# A minibinder for HPr kinase/phosphorylase

Target, an HPr kinase/phosphorylase C-terminal domain-containing protein from Eubacteriales: MSFEKSEFYYKVYGLNVKSEIKIDEFVPTENSNYENAVSIKYSIMSEDIKESIKNNKKANFFKEEVWFYIDNVATYRVTNGNLIEFEPCENADPYLLRVFLMCSCLGFIMIQRDIVAIHGGTIVIDNKAIILTGNRGAGKSTLTTGLRLKGYPFISDDVAAIEIKDNIPMVKHGFPYQKLCSSAMDKLGYDKEKYFSFMSDTEIKYLVNAHDDFIYEDTRLFALCELSIGDVEEVQIEEIKGSEKLNKLIANRYRVEFVQAMGGISPIAFKTLLQIAKNIKFYKIIRPNGQFTVDKQIELLEEKIKILQSIN

Starting minibinder, 64 residues: MSADEQIMKLHEKSEKEKNELYKILMEYLKNDGSSDEDIEKVIKKYQEIDKNFYKKVDEVLEKE

All structures and effects on binding here were a prediction model's estimates, and none was measured.

## The site

The site lay between target residues 242 and 278, so every lower number below belongs to the binder. The binder's first helix set Asp4, Ile7, Met8 and His11 against a largely hydrophobic patch around target Phe270 and Leu274. Further along, Glu15, Lys18, Asn19 and Tyr22 faced the stretch from Gln260 to the loop residue Ile265. On the second helix, Tyr46 reached Gln260 and Phe53 met Phe270, while Tyr54, Val57, Asp58 and Leu61 gathered around Ser243.

Each trial applied its swaps to the best design so far, called the incumbent.

## Trial 1: p.Ile7Leu + p.Asp58Asn

Introduced into the binder, p.Ile7Leu + p.Asp58Asn severely compromised predicted affinity. Ile7 had packed against target Phe270 and Leu274, whereas the differently branched leucine reached only Leu274. Asp58 had hydrogen-bonded to both the backbone and side chain of Ser243, which neutral asparagine merely grazed. Tyr54 also lost its backbone hydrogen bond to that serine. Either swap could have been responsible, and the starting design remained the incumbent.

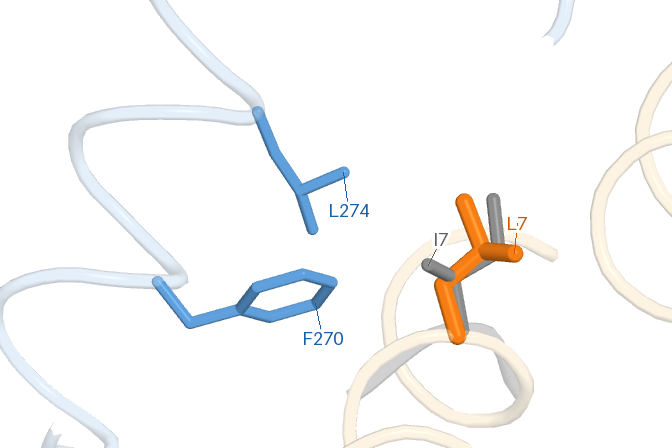
The p.Ile7Leu swap beside target Phe270 and Leu274, with the old side chain gray, the new one orange and target residues blue. In every panel, a dashed line is a polar contact in that particular model; the text follows the consensus of the predictions, so the two can differ.

## Trial 2: p.Lys18Gln + p.Asp58His

With p.Lys18Gln + p.Asp58His, computed affinity fell sharply. Lys18 had rested against target Gln260, and Asp58 had bonded to Ser243. The variant could not be placed reliably, so its contacts were unknown. Bulkier histidine may have been a poor substitute for a compact carboxylate.

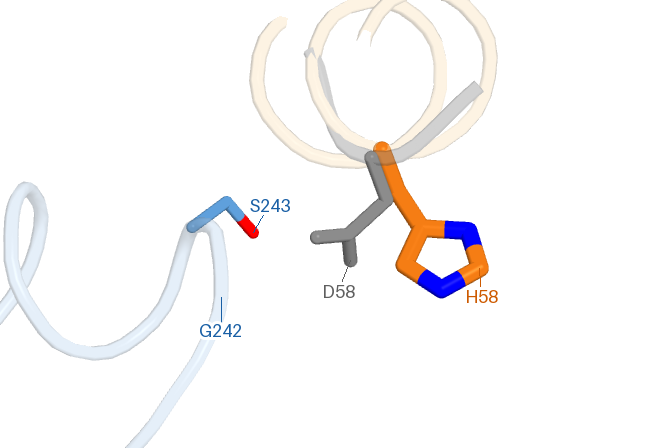
The p.Asp58His swap near target Gly242 and Ser243, overlaid on the incumbent's pose.

## Trial 3: p.Lys18Tyr + p.Asn19Tyr

The binder carrying p.Lys18Tyr + p.Asn19Tyr underperformed the incumbent in predicted binding. Both tyrosines only brushed target Gln260. Gone were the packing of Lys18 and the hydrogen bonds from Asn19 to Gln260 and the Gly263 backbone. Large rings apparently suited this polar edge less well than the original pair.

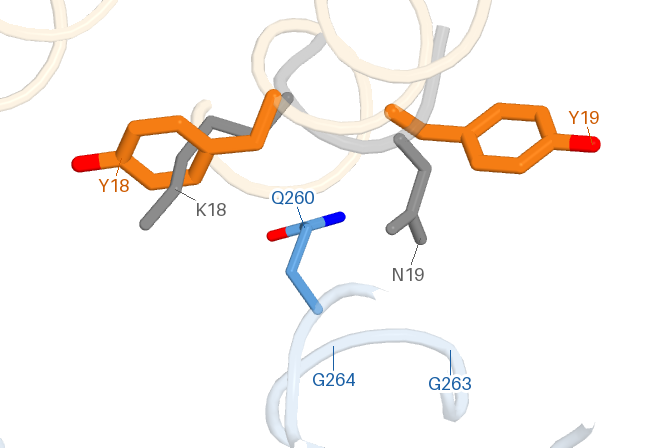
The p.Lys18Tyr + p.Asn19Tyr swaps with target Gln260, Gly263 and Gly264.

## Trial 4: p.Tyr22Leu + p.Leu61Ile

According to the model, p.Tyr22Leu + p.Leu61Ile likely diminished binding greatly. Tyr22 had covered target Gln260 and Ala261, and Leu61 had lain against Gly242. No dependable pose emerged. Losing the broad ring, or putting a β-branched residue into the second helix, might have spoiled the fit.

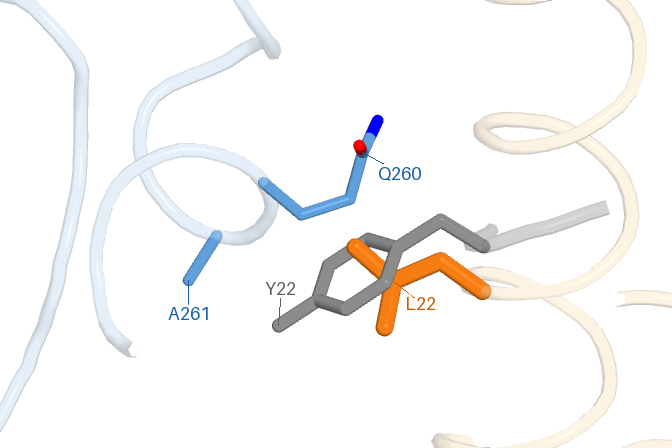
The p.Tyr22Leu swap with target Gln260 and Ala261.

## Trial 5: p.His11Glu + p.Lys18Asn

In the p.His11Glu + p.Lys18Asn variant, modelled binding was far weaker than in the incumbent. His11 had done two jobs, hydrogen-bonding to the target's Ile265 backbone while packing against Ile265 and Phe270. A carboxylate would plausibly be costly beside those hydrophobic groups. However, the variant's placement was uncertain, and the swap at Lys18 may have contributed.

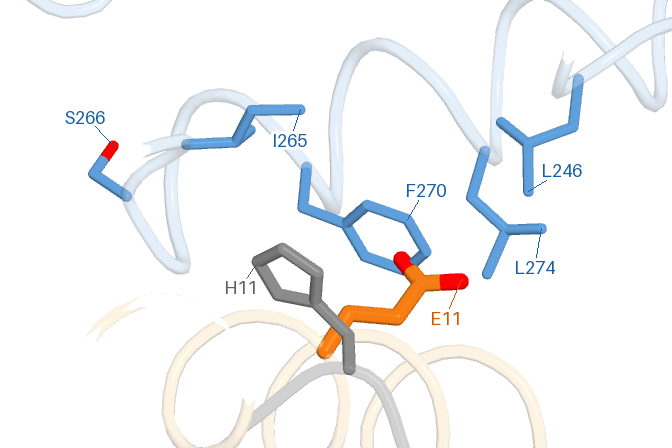
The p.His11Glu swap near target Ile265 and Phe270, overlaid on the incumbent's pose.

## Trial 6: p.Met8Gln + p.Glu15Gln

When p.Met8Gln + p.Glu15Gln was applied, expected binding went down steeply. Met8 had nestled among target Pro267, Phe270 and Lys271, and Glu15 had hydrogen-bonded to the Ile265 backbone. The model found no convincing arrangement for the variant. Both swaps roughly preserved size, suggesting that methionine's hydrophobicity, glutamate's charge or both had mattered.

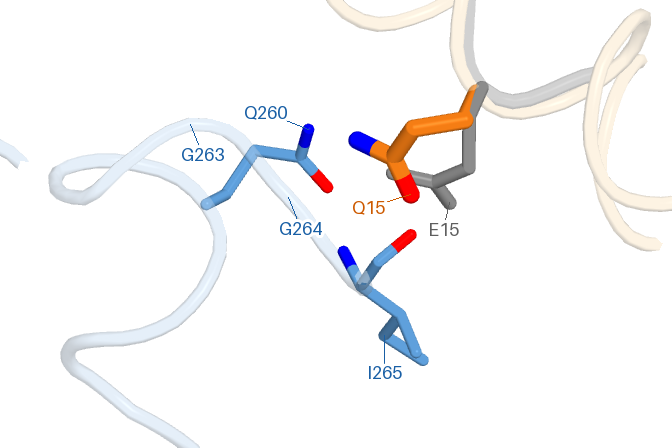
The p.Glu15Gln swap near target Gln260, Gly264 and Ile265, overlaid on the incumbent's pose.

## Trial 7: p.His11Asp + p.Tyr46Trp

Introducing p.His11Asp + p.Tyr46Trp gave a lower predicted affinity. The binder adopted a different pose, in which Asp11 had no lasting target contact. Tyr46 had bonded to and packed against Gln260, but Trp46 lay against Ser243 and Leu246. This new packing apparently failed to compensate for what was lost.

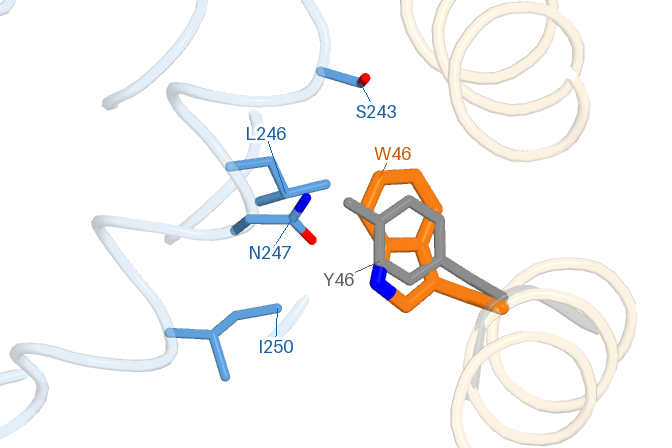
The p.Tyr46Trp swap near target Ser243 and Leu246, with the old binder overlaid on the new pose.

## Trial 8: p.Ile7Phe + p.His11Met

With p.Ile7Phe + p.His11Met, computed affinity dropped a long way. Both original residues had touched target Phe270, and the variant had no trustworthy pose. Phenylalanine may have crowded the patch, while methionine could hardly reproduce histidine's hydrogen bond. Hydrophobicity alone seemed insufficient here. The starting design was still the incumbent.

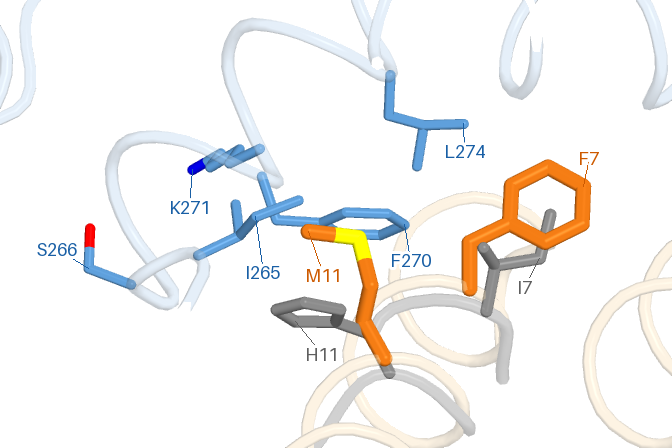
The p.Ile7Phe + p.His11Met swaps near target Ile265, Phe270 and Leu274, overlaid on the incumbent's pose.

## Trial 9: p.Glu12Ile + p.Asn19Gln

The binder carrying p.Glu12Ile + p.Asn19Gln outperformed the incumbent in predicted binding and replaced it. Gln19, one methylene longer than asparagine, kept a hydrogen bond to target Gln260 and added one to its backbone. It now packed against Gly263 instead of bonding to it, and Glu15 gained packing against Gly264 and Ile265. The longer amide plausibly improved the fit along this loop. Position 12 had no stable target contact before or after, but an indirect contribution remained possible.

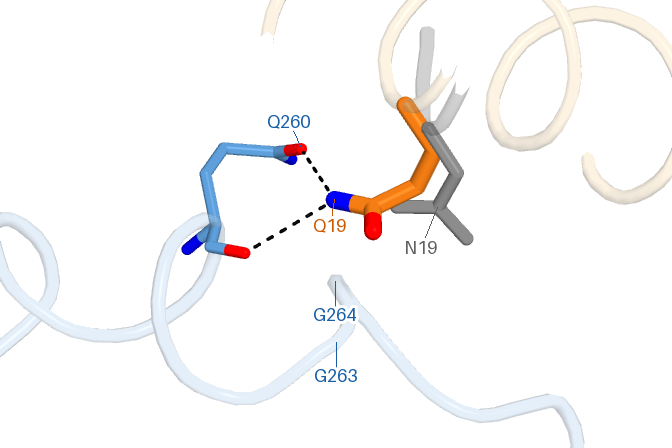
The p.Asn19Gln swap with target Gln260, Gly263 and Gly264.

## Trial 10: p.Ile49Val + p.Asp50Glu

By the model's account, p.Ile49Val + p.Asp50Glu likely enhanced binding, and both swaps were carried forward. Neither second-helix position engaged the target steadily in either design, so the contacts did not explain the gain. Glutamate generally favors helices more than aspartate does, which may have helped.

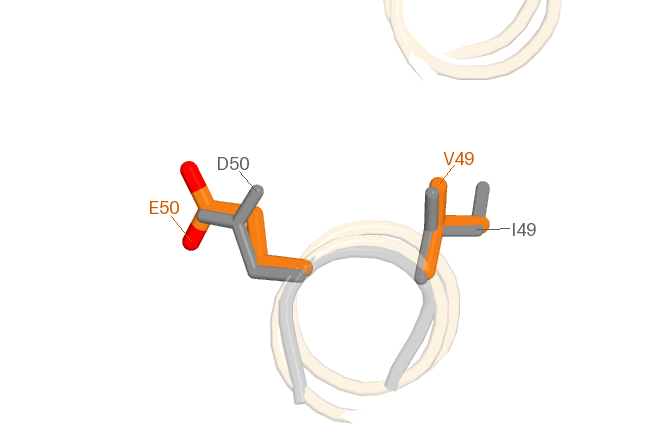
The p.Ile49Val + p.Asp50Glu swaps, with no target residue close enough to draw.

## Trial 11: p.Tyr54Asn + p.Asp58Gly

In the p.Tyr54Asn + p.Asp58Gly variant, the predicted association was much weaker than in the incumbent. Tyr54 had spread across target Ser243, Leu246 and Asn247, whereas Asn54 only skimmed Asn247. The hydrogen bonds from both positions to Ser243 disappeared, and distant Asp4 and Glu15 lost packing too. Glycine may also have loosened the helix.

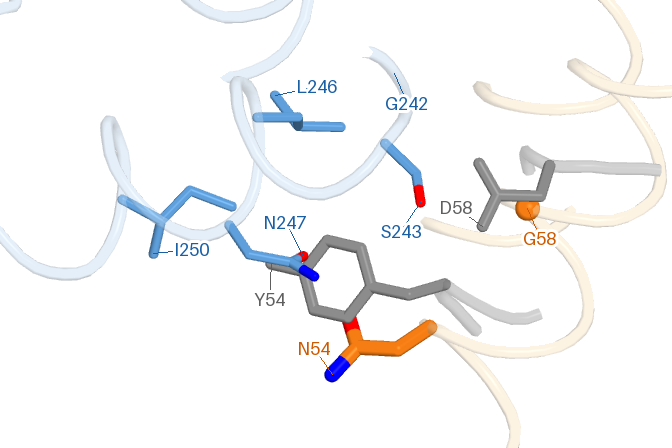
The p.Tyr54Asn + p.Asp58Gly swaps with target Ser243, Leu246 and Asn247.

## Trial 12: p.Glu15Ile + p.Tyr46His

Applying p.Glu15Ile + p.Tyr46His sent modelled binding far down. In this incumbent, Glu15 hydrogen-bonded to target Gln260 as well as the Ile265 backbone. Nonpolar Ile15 retained only packing against Gly264. His46 still bonded to Gln260 but no longer packed against it. Together with trial 6, this suggested a preference for glutamate at position 15, although neither trial isolated it.

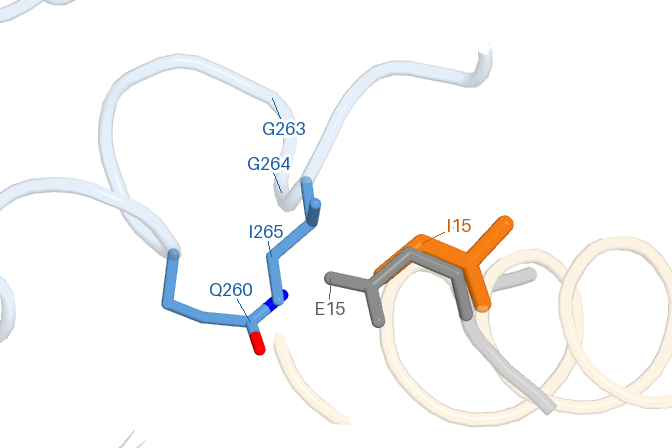
The p.Glu15Ile swap with target Gln260, Gly264 and Ile265.

## Trial 13: p.Val57Thr + p.Leu61Ala

Once introduced, p.Val57Thr + p.Leu61Ala badly compromised expected affinity. Val57 and Leu61 had leaned on target Ser243 and Gly242, respectively. Neither replacement held a steady contact, and the pose changed. The original nonpolar pair probably helped seat the second helix in a way that polar threonine and short alanine together could not.

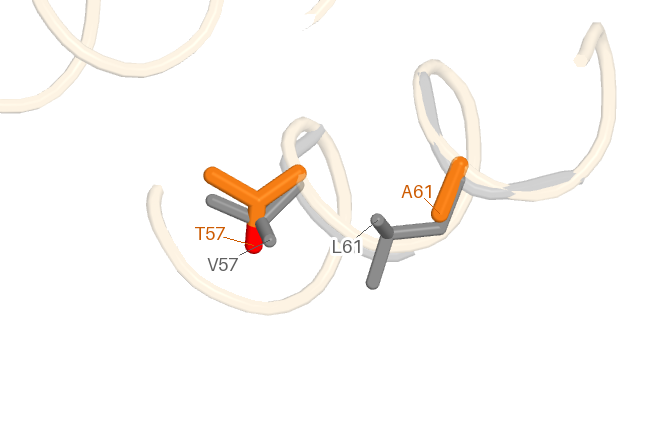
The p.Val57Thr + p.Leu61Ala swaps, with the old binder overlaid on the new pose and no target residue close enough to draw.

## Trial 14: p.Tyr28Lys + p.Asp32Glu

With p.Tyr28Lys + p.Asp32Glu, predicted affinity rose, and the variant became the incumbent. Position 28 sat in the first helix and position 32 in the binder's loop. Neither touched the target consistently before or after, leaving the gain unexplained by contacts.

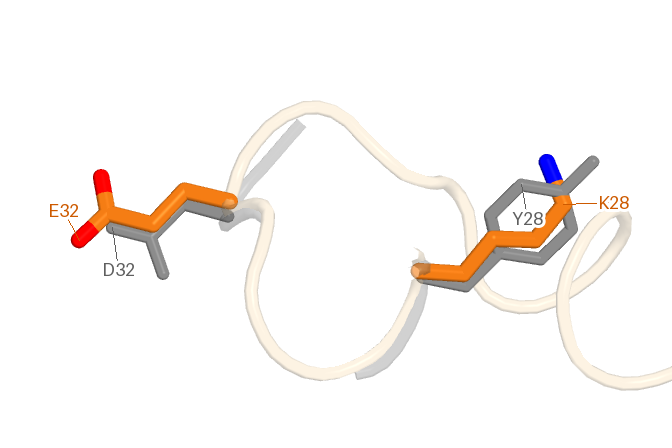
The p.Tyr28Lys + p.Asp32Glu swaps, with no target residue near enough to show.

## Trial 15: p.Asp4Trp + p.Gln19Gly

The binder carrying p.Asp4Trp + p.Gln19Gly fell far short of the incumbent in computed binding. Trp4 still packed against target Leu274 and Lys278 but could not form aspartate's salt bridge to the lysine. Gly19, lacking a side chain, gave up the hydrogen bonds to Gln260, and Glu15 lost its own bond to that residue. Polar losses at either site could have explained the decline.

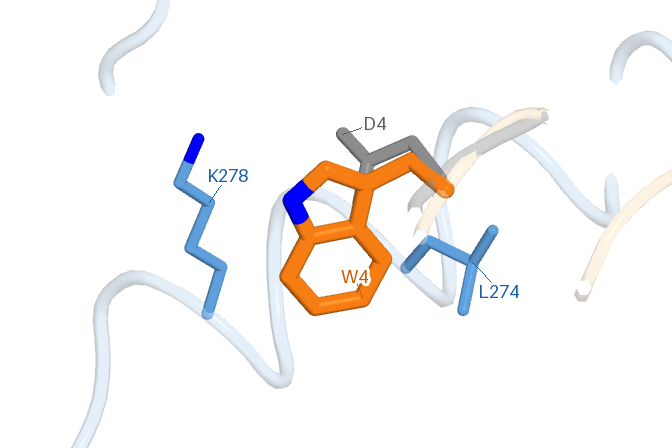
The p.Asp4Trp swap with target Leu274 and Lys278.

## Trial 16: p.Tyr22Phe + p.Asp58Lys

The model indicated that p.Tyr22Phe + p.Asp58Lys likely diminished binding. Phe22 preserved the packing against target Gln260 and Ala261, but Lys58 scarcely met Ser243, and Asp4, Ile7 and Glu15 each lost some packing. The missing Asp58 hydrogen bonds seemed the likelier cause, though a role for tyrosine's hydroxyl was not excluded.

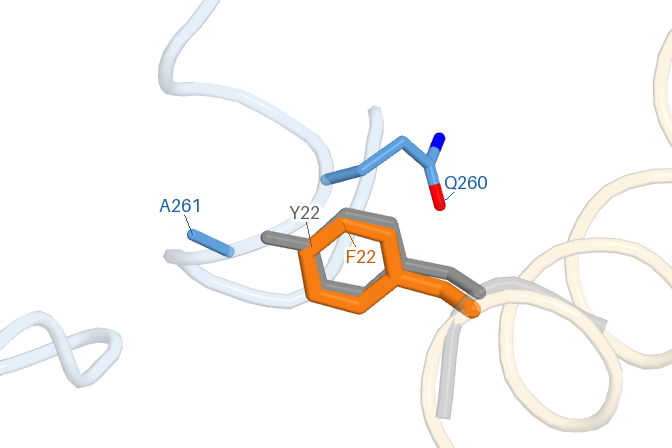
The p.Tyr22Phe swap with target Gln260 and Ala261.

## The resulting design

The best design overall came from trial 14: MSADEQIMKLHIKSEKEKQELYKILMEKLKNEGSSDEDIEKVIKKYQEVEKNFYKKVDEVLEKE

It carried p.Glu12Ile + p.Asn19Gln + p.Tyr28Lys + p.Asp32Glu + p.Ile49Val + p.Asp50Glu. Its predicted binding was far better than the starting design's, and its interface was modelled with confidence.

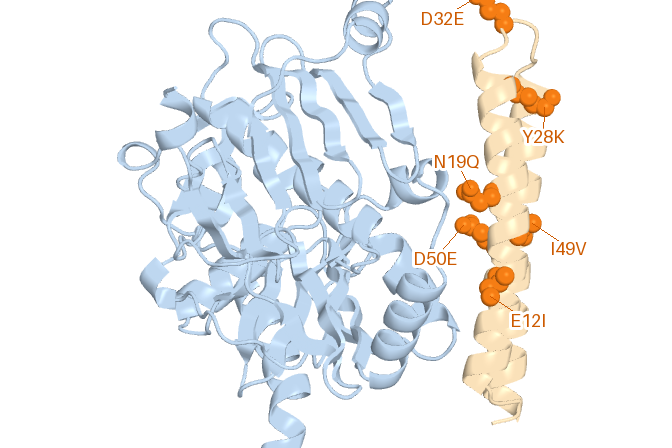
The final complex, with the target pale blue, the binder pale orange and side chains changed from the start as orange spheres.

## What the predictions favored

Because swaps came in pairs, preferences at single positions remained inferences. Around target Phe270, the predictions favored nonpolar Ile7 and Met8, with His11 combining packing and a hydrogen bond to the target backbone. Phe53 also packed there but was never varied. Acidic Asp4 complemented Lys278.

From target Gln260 to Ile265, they favored long hydrogen-bonding side chains, Glu15 and Gln19, flanked by aromatic Tyr22 and Tyr46. Around Ser243, they favored the broad ring of Tyr54, the carboxylate of Asp58, and nonpolar Val57 and Leu61.

The predictions argued against removing the interface acids, replacing His11, making nonpolar contacts smaller or more polar, and trading hydrogen bonds for bulk. The favored designs preserved the interface chemistry, lengthened the amide at position 19, and otherwise changed only residues without steady target contact.